The target is a SnoaL-like domain-containing protein from an unclassified Novosphingobium: MPAAALAADPVSPPPAAAPAGSQAAMLTSPDPQLASNKKLVFDFWRVVIEAQNLDRAGDFLAEDYLQHNPNVPTGRAGFVRFFTPYAHASAPVAEIRGGLISITAERDIVVLAFARQMPGKTPQDKPFTTTAFDMFRVKDGRIVEHWDGDVPR

The starting design is a 66-residue minibinder: MKRPAPAWVEELFYSPEEGRYMARVRVSYLEDGKPRARELVVPVDDVDFSSHPFPPIVDIERVLSR

Computed backbone of the complex, before any changes:
Amino acid sequence: MPAAALAADPVSPPPAAAPAGSQAAMLTSPDPQLASNKKLVFDFWRVVIEAQNLDRAGDFLAEDYLQHNPNVPTGRAGFVRFFTPYAHASAPVAEIRGGLISITAERDIVVLAFARQMPGKTPQDKPFTTTAFDMFRVKDGRIVEHWDGDVPR
Amino acid sequence: MKRPAPAWVEELFYSPEEGRYMARVRVSYLEDGKPRARELVVPVDDVDFSSHPFPPIVDIERVLSR
């Protein structure tokens, strides 16, 4: 086996995100509390993250929510302040557009999973797919805690 | 970047004509205060993929002028 072939070839990309319309099924649960928790996190993502409507953050984030991403301040005010320079608000749409694979809820935890397509190092290099996860804790109809896989920048 | 706008990446594909990977994106932006959405094909290097957790970003002024 040539060492270059074993070392150079990227993993084949995973399958595309779930088909359009399947997000409604992802939001269901036989437990009404879990369905409600899923909907809260789903709406947070489409309104605040994807549509970048930071003025809506108070509809979803507890004032003192705990942030475990090492690059983002803890607290709702810190979240808004940190992202304000980067935000470009648009009208929210009804679904998550960013490659949603699944919404999983158990007890007070909700996890979103995404397929993300990324460019190669140069415009001529093959792109690759990675997976992103965002985990949330929900309490009293608000997000009180967030985790992801990010590392210090 | 003069007018950054979210660009949801639908496909990345190689263009032999351009000699590079291209991105098919759906871009949402404001035009004269009104929301607009466009589907565009741009070189992959016109897209800023480093905007996590926000969607990737394009300069809508530059990409519309192409």

The site on the target includes helical residues (W45, I49, E50, F82, F83, Y86), a strand from R116 to M118, and loops carrying Q52, H88, R97, P119 and the stretch from P123 to P127. All structures and changes in binding described here come from computation, not from measurement. Each variant is built on the template, the best design up to that point, and compared with it.

Q: Binder loop residue F49 rests against target M118 and P119. What is the effect of F to L at position 49?

A: The variant scores far below the template and is dropped. L49 keeps both contacts and adds a backbone hydrogen bond to target R116, but binder V44 loses target P123, and binder F54 loses target Q52 and A87. The larger ring may help position this binder loop.

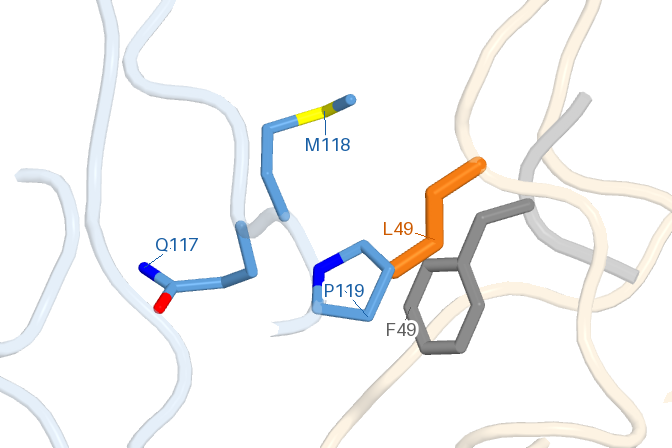
F to L at position 49, with the old side chain in gray, the new one in orange, and target Q117, M118 and P119 in blue. Each close-up shows one of several predicted models, with close polar atoms joined by dashes; the text goes by what most predictions agree on, which may be fewer bonds.

Q: Binder L12, on a strand, touches target Q117 and P127, while binder V44, in a loop, touches target P123. How does L to F at position 12 fare together with V to F at position 44?

A: The pair is predicted to be deleterious and is not kept. F12 retains only target P127, while F44 reaches target Q117, M118, P119 and P127. Two new rings may crowd one patch, though their effects cannot be separated.

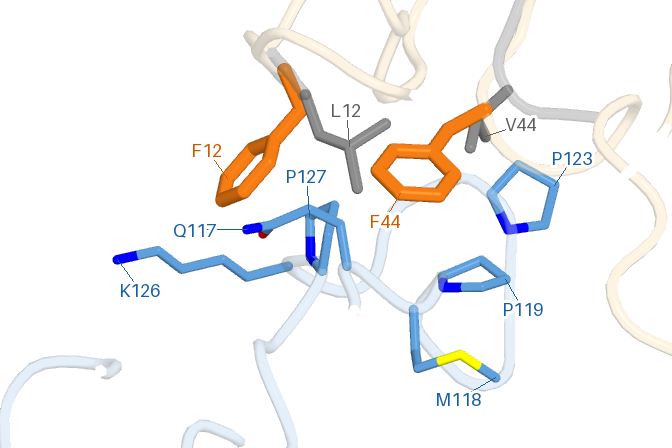
L to F at position 12 and V to F at position 44, near target Q117, M118, P119, P123 and P127.

Q: Binder strand residue Y21 shares a backbone hydrogen bond with target P123 and lies along Q124 to P127. What follows from Y to W at position 21, plus F to Y at position 49 beside target M118 and P119?

A: This variant falls far below the template, which stays. Y49 keeps its neighbors, but the binder shifts, and W21 loses the hydrogen bond and target D125. Tryptophan may fit this loop poorly, although either substitution could be responsible.

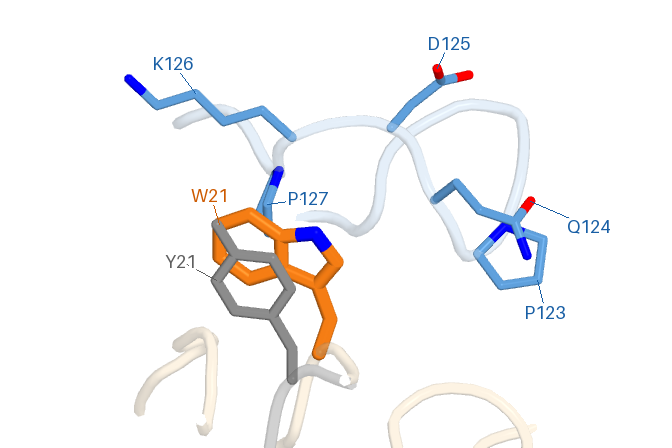
Y to W at position 21, beside target P123 to P127.

Q: Binder strand residue S28 only grazes target R97, and binder F49 covers target M118 and P119. What about S to N at position 28 with F to V at position 49?

A: The combination is predicted to be strongly deleterious and is discarded. No reliable bound arrangement emerges, so there are no contacts to read. The earlier leucine result casts suspicion on the smaller side chain at position 49.

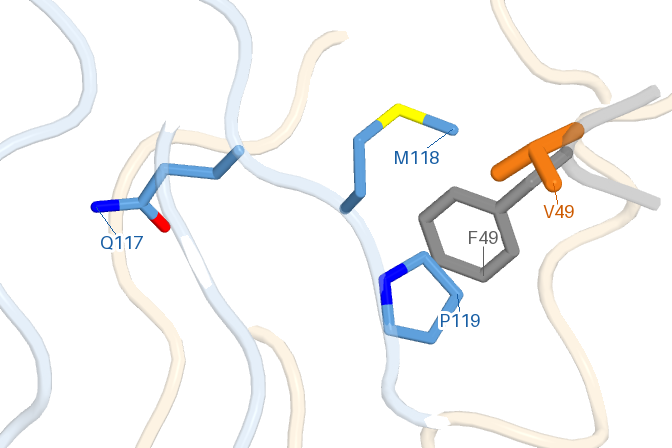
F to V at position 49, with target Q117, M118 and P119.

Q: Binder L12 contacts target Q117 and P127. What does L to V at position 12 do?

A: It scores far below the template, so leucine stays. The binder can no longer be placed with confidence. Valine is shorter and branches closer to the backbone, so it may fail to reach across to the target.

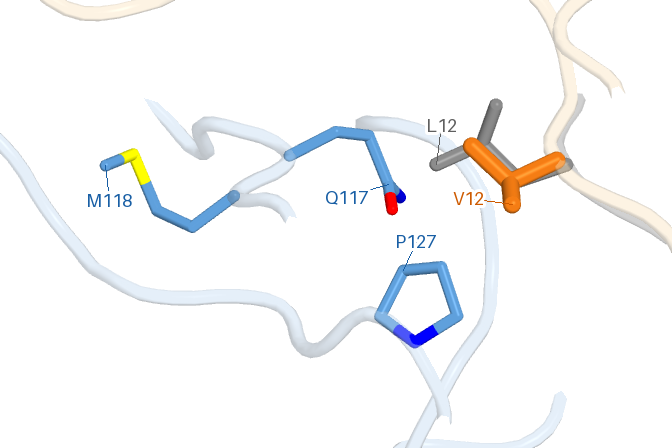
L to V at position 12, with target Q117, M118 and P127.

Q: Binder strand residue R20 leans on target P123, and binder F49 on target M118 and P119. How do R to V at position 20 and F to K at position 49 compare with the template?

A: Together they score far below it and are set aside. The model again finds no dependable pose. A charged lysine probably suits the nonpolar methionine and proline poorly, but the loss of R20 may also contribute.

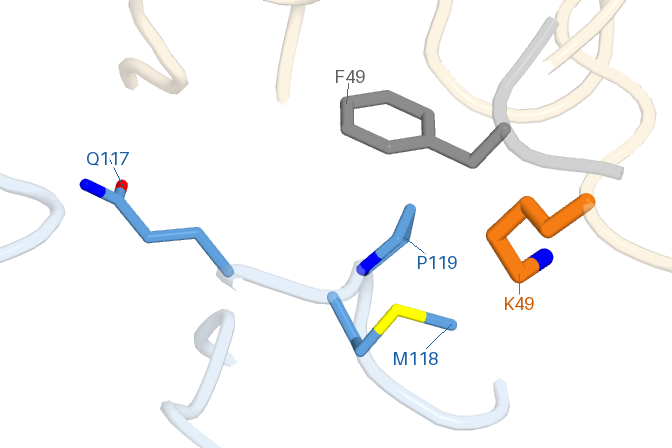
F to K at position 49, near target Q117, M118 and P119.

Q: Binder loop residue F54 sits among target I49, Q52, F83, Y86 and A87. What comes of F to I at position 54?

A: The substitution is predicted to be neutral, and the template keeps F54. I54 touches only target F83 and Y86, while binder P6 picks up target Q52 and binder I57 picks up target Y86. These gains may offset the losses.

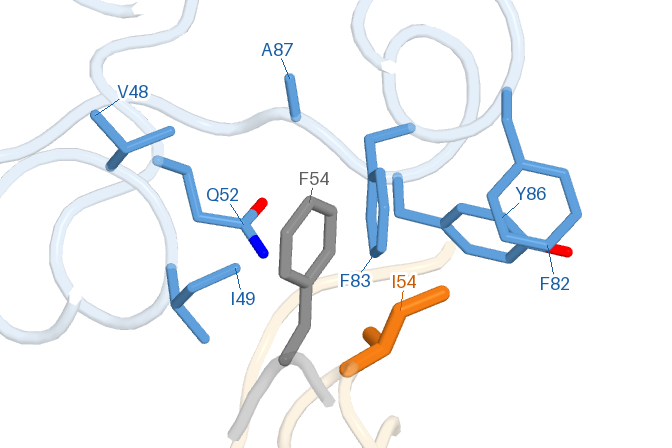
F to I at position 54, among target I49, Q52, F83, Y86 and A87.

Q: Binder loop residue H52 lies against target R116 and hydrogen bonds to it. What is the effect of H to I at position 52?

A: The variant scores above the template and replaces it. I52 gives up the hydrogen bond and merely brushes target R116, M118 and R153. The contacts do not explain the gain.

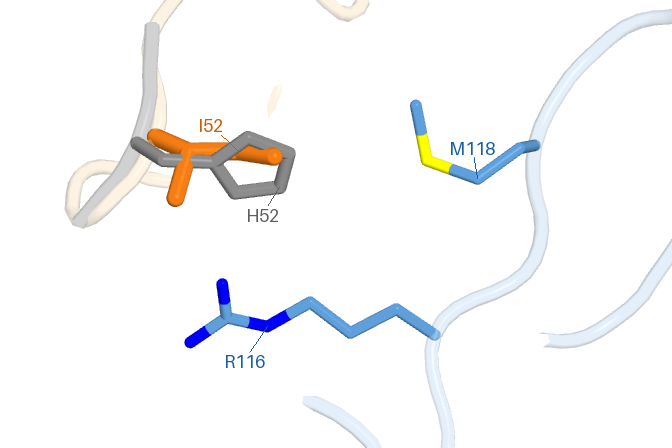
H to I at position 52, with target R116 and M118.

Q: Binder P6, on the first strand, makes only faint contact with target Q52, H88 and S90. How does P to L at position 6 fare?

A: It is predicted to be strongly beneficial and is carried forward. The binder settles into a shifted pose, where L6 presses on target Q52 and Y86 and forms a backbone-to-backbone hydrogen bond with Y86. Unlike proline, leucine has a backbone NH to donate, which may help alongside its longer nonpolar side chain. Binder P4 trades target H88 for Y86, binder W8 trades target R97 for I49, and binder L12 gains target M118.

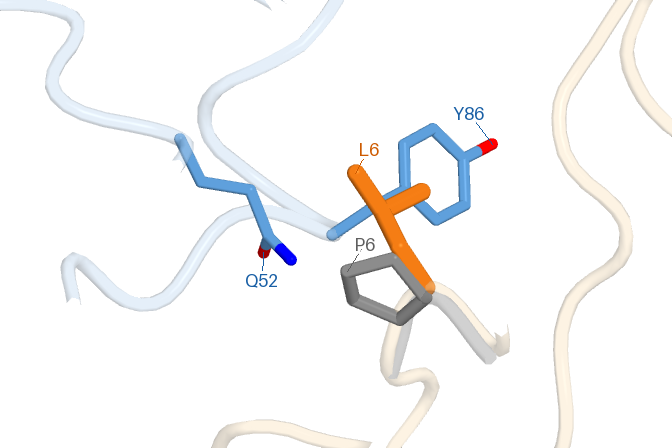
P to L at position 6, with target Q52 and Y86 and the old binder laid onto the new pose.

Q: Binder strand residue L30 skims target H88, and binder loop residue S51 skims target R153. What results from L to V at position 30 with S to A at position 51?

A: The variant scores level with the template and is not adopted. V30 still skims H88, and A51 has no lasting target contact. Trimming such marginal contacts seems to cost little.

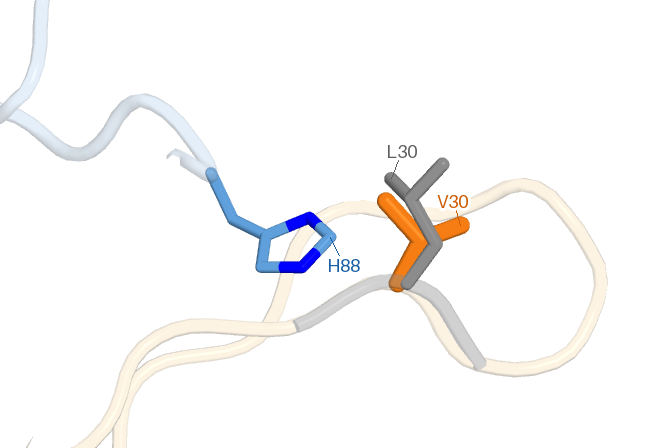
L to V at position 30, next to target H88.

Q: Binder L6 engages target Q52 and Y86, while binder strand residue R26 lies against the likewise positive target R97. What about L to F at position 6 with R to K at position 26?

A: This pair scores far below the template and is dropped. F6 adds target F83 but loses the backbone hydrogen bond with Y86, and K26 loses its packing on R97 while keeping the like charge nearby. The ring may push the backbones apart, though neither substitution is tested alone.

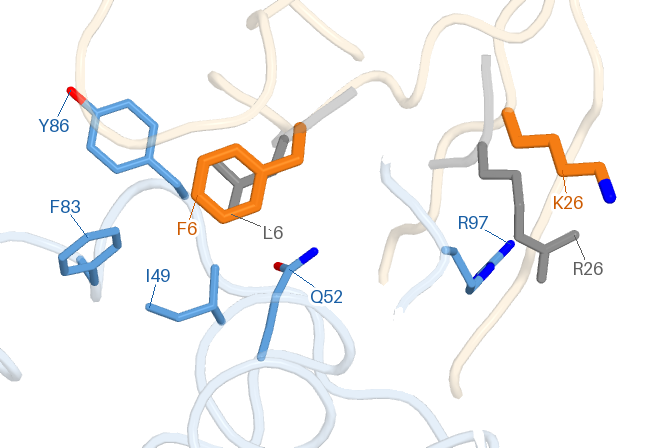
L to F at position 6 and R to K at position 26, with target Q52, F83, Y86 and R97.

Q: Binder V44 touches target P123. What does V to E at position 44 do?

A: The prediction is neutral, so valine remains. E44 contacts target P119 instead. New backbone hydrogen bonds, from binder L12 to target Q117 and from binder P53 to target R153, may balance the one lost between binder Y21 and target P123.

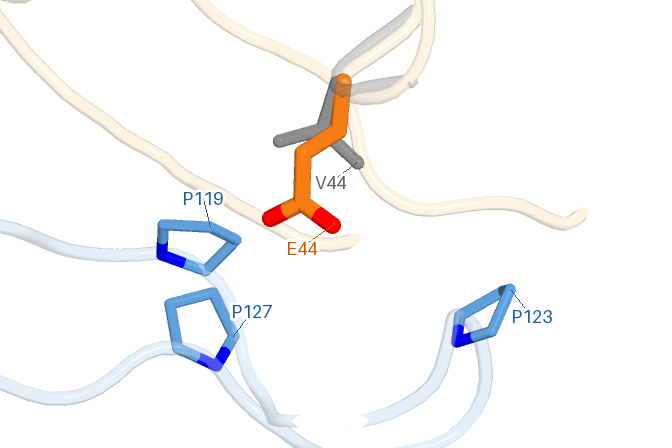
V to E at position 44, near target P119, P123 and P127.

Q: In the current template, binder loop residue P53 rests on target F82 and D150. What follows from P to L at position 53?

A: The substitution is predicted to be strongly deleterious, and proline stays. L53 touches target A132, G149 and D150, but backbone hydrogen bonds disappear between binder L6 and target Y86 and between binder S50 and target R153. Proline's rigidity may hold the loop in a shape that supports both.

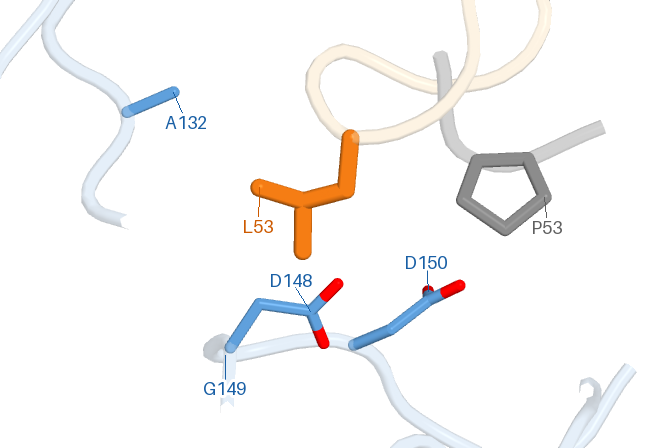
P to L at position 53, with target A132, G149 and D150 and the old binder laid onto the new pose.

Q: On the binder's strands, W8 contacts target I49 and E50, and S28 now contacts target H88. How do W to F at position 8 and S to N at position 28 fare together?

A: The variant scores above the template, and both substitutions are carried forward. F8 keeps the same partners. N28 touches target Q52 and H88 and hydrogen bonds to target S90 and the H88 backbone, while binder F54 gains target W45. The longer amide plausibly suits this polar loop, but the credit cannot be assigned to either substitution alone.

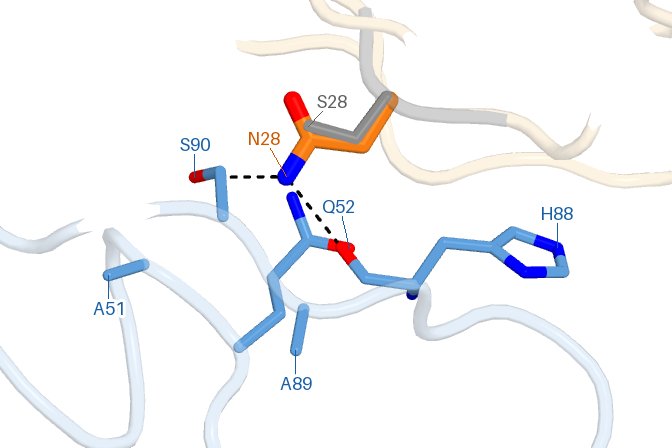
S to N at position 28, with target Q52, H88, A89 and S90.

Q: Binder L30 now rests against target H88. What is the effect of L to Y at position 30?

A: It is predicted to be neutral, leaving the template unchanged. Y30 also lies against H88, and binder N28 gains a backbone hydrogen bond to that residue. Together with the earlier valine variant, this suggests a tolerant position.

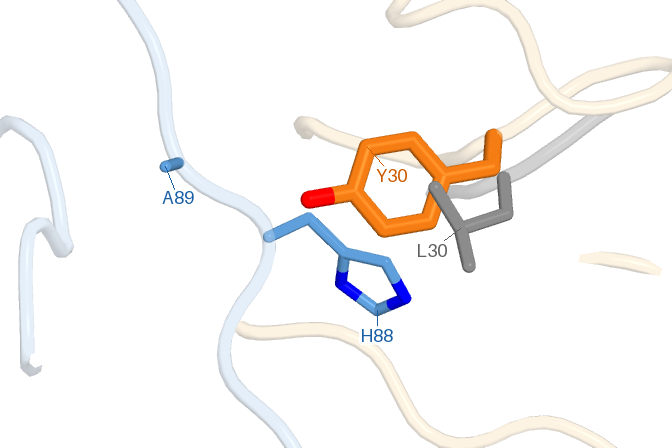
L to Y at position 30, beside target H88 and A89.

Q: Binder F54 now lies against target W45 and R116. What comes of F to N at position 54?

A: The variant scores below the template and is not kept. N54 touches R116 and hydrogen bonds to it, but loses W45. Since isoleucine is neutral in an earlier template, nonpolar bulk may matter more here than aromaticity.

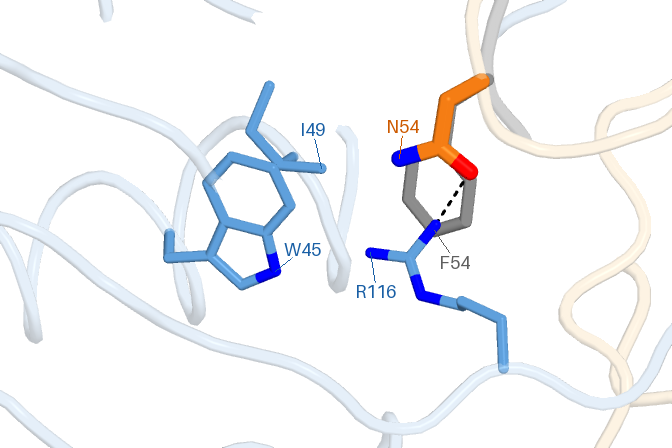
F to N at position 54, with target W45, I49 and R116.

Q: Binder Y21 runs along target P123 to P127, and binder P53 touches target F82 and D150. What results from Y to W at position 21 with P to R at position 53?

A: The pair is predicted to be strongly deleterious and is discarded. W21 keeps only target K126 and P127, and R53 only target D150. The backbone hydrogen bonds to target P123 and Y86 are both lost. These losses echo earlier variants at each position, so both substitutions may contribute.

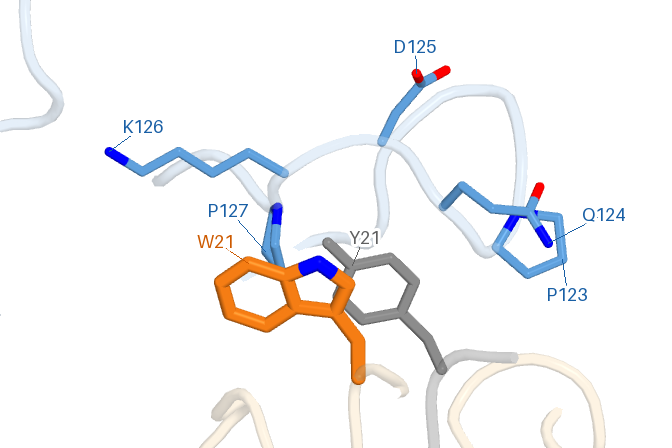
Y to W at position 21, alongside target P123, Q124, D125, K126 and P127.

The best design overall carries P to L at position 6, W to F at position 8, S to N at position 28 and H to I at position 52. It scores far above the starting design, and its interface is predicted with confidence. Its sequence is: MKRPALAFVEELFYSPEEGRYMARVRVNYLEDGKPRARELVVPVDDVDFSSIPFPPIVDIERVLSR

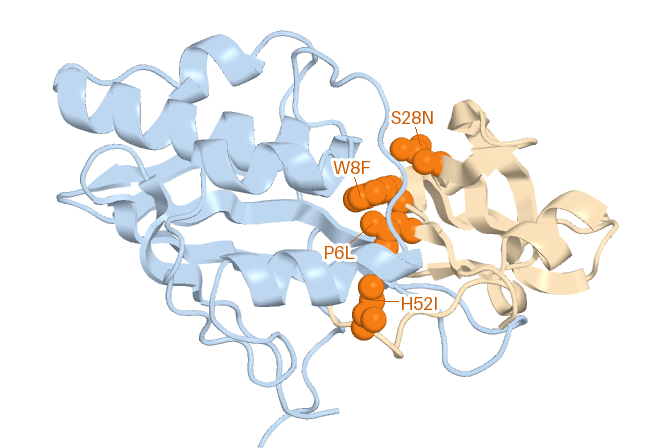
The whole final complex, with the target in pale blue, the binder in pale orange, and side chains that differ from the start as orange spheres.

Against this target, the predictions favor a binder that pairs its backbone with the target's at two places: through leucine at position 6 with target Y86, and through tyrosine at position 21 with target P123. Around these, they favor nonpolar side chains of fitting size, with binder L12 and F49 on the patch around target M118, binder F54 against target W45, and binder I52, which ends up against target F82 and Y86. Proline is preferred at binder position 53. Binder F8, beside target I49, and binder N28, hydrogen bonding to target H88 and S90, are favored as a pair. Binder position 30 tolerates both smaller and larger side chains, and position 44 accepts glutamate.

The predictions disfavor shrinking binder L12 or F49, replacing P53, or putting polar asparagine at position 54. Larger rings at binder positions 6, 12, 21 and 44 also fare poorly, though each is seen only alongside another substitution. A new hydrogen bond does not by itself ensure better predicted binding, especially when existing packing is given up for it.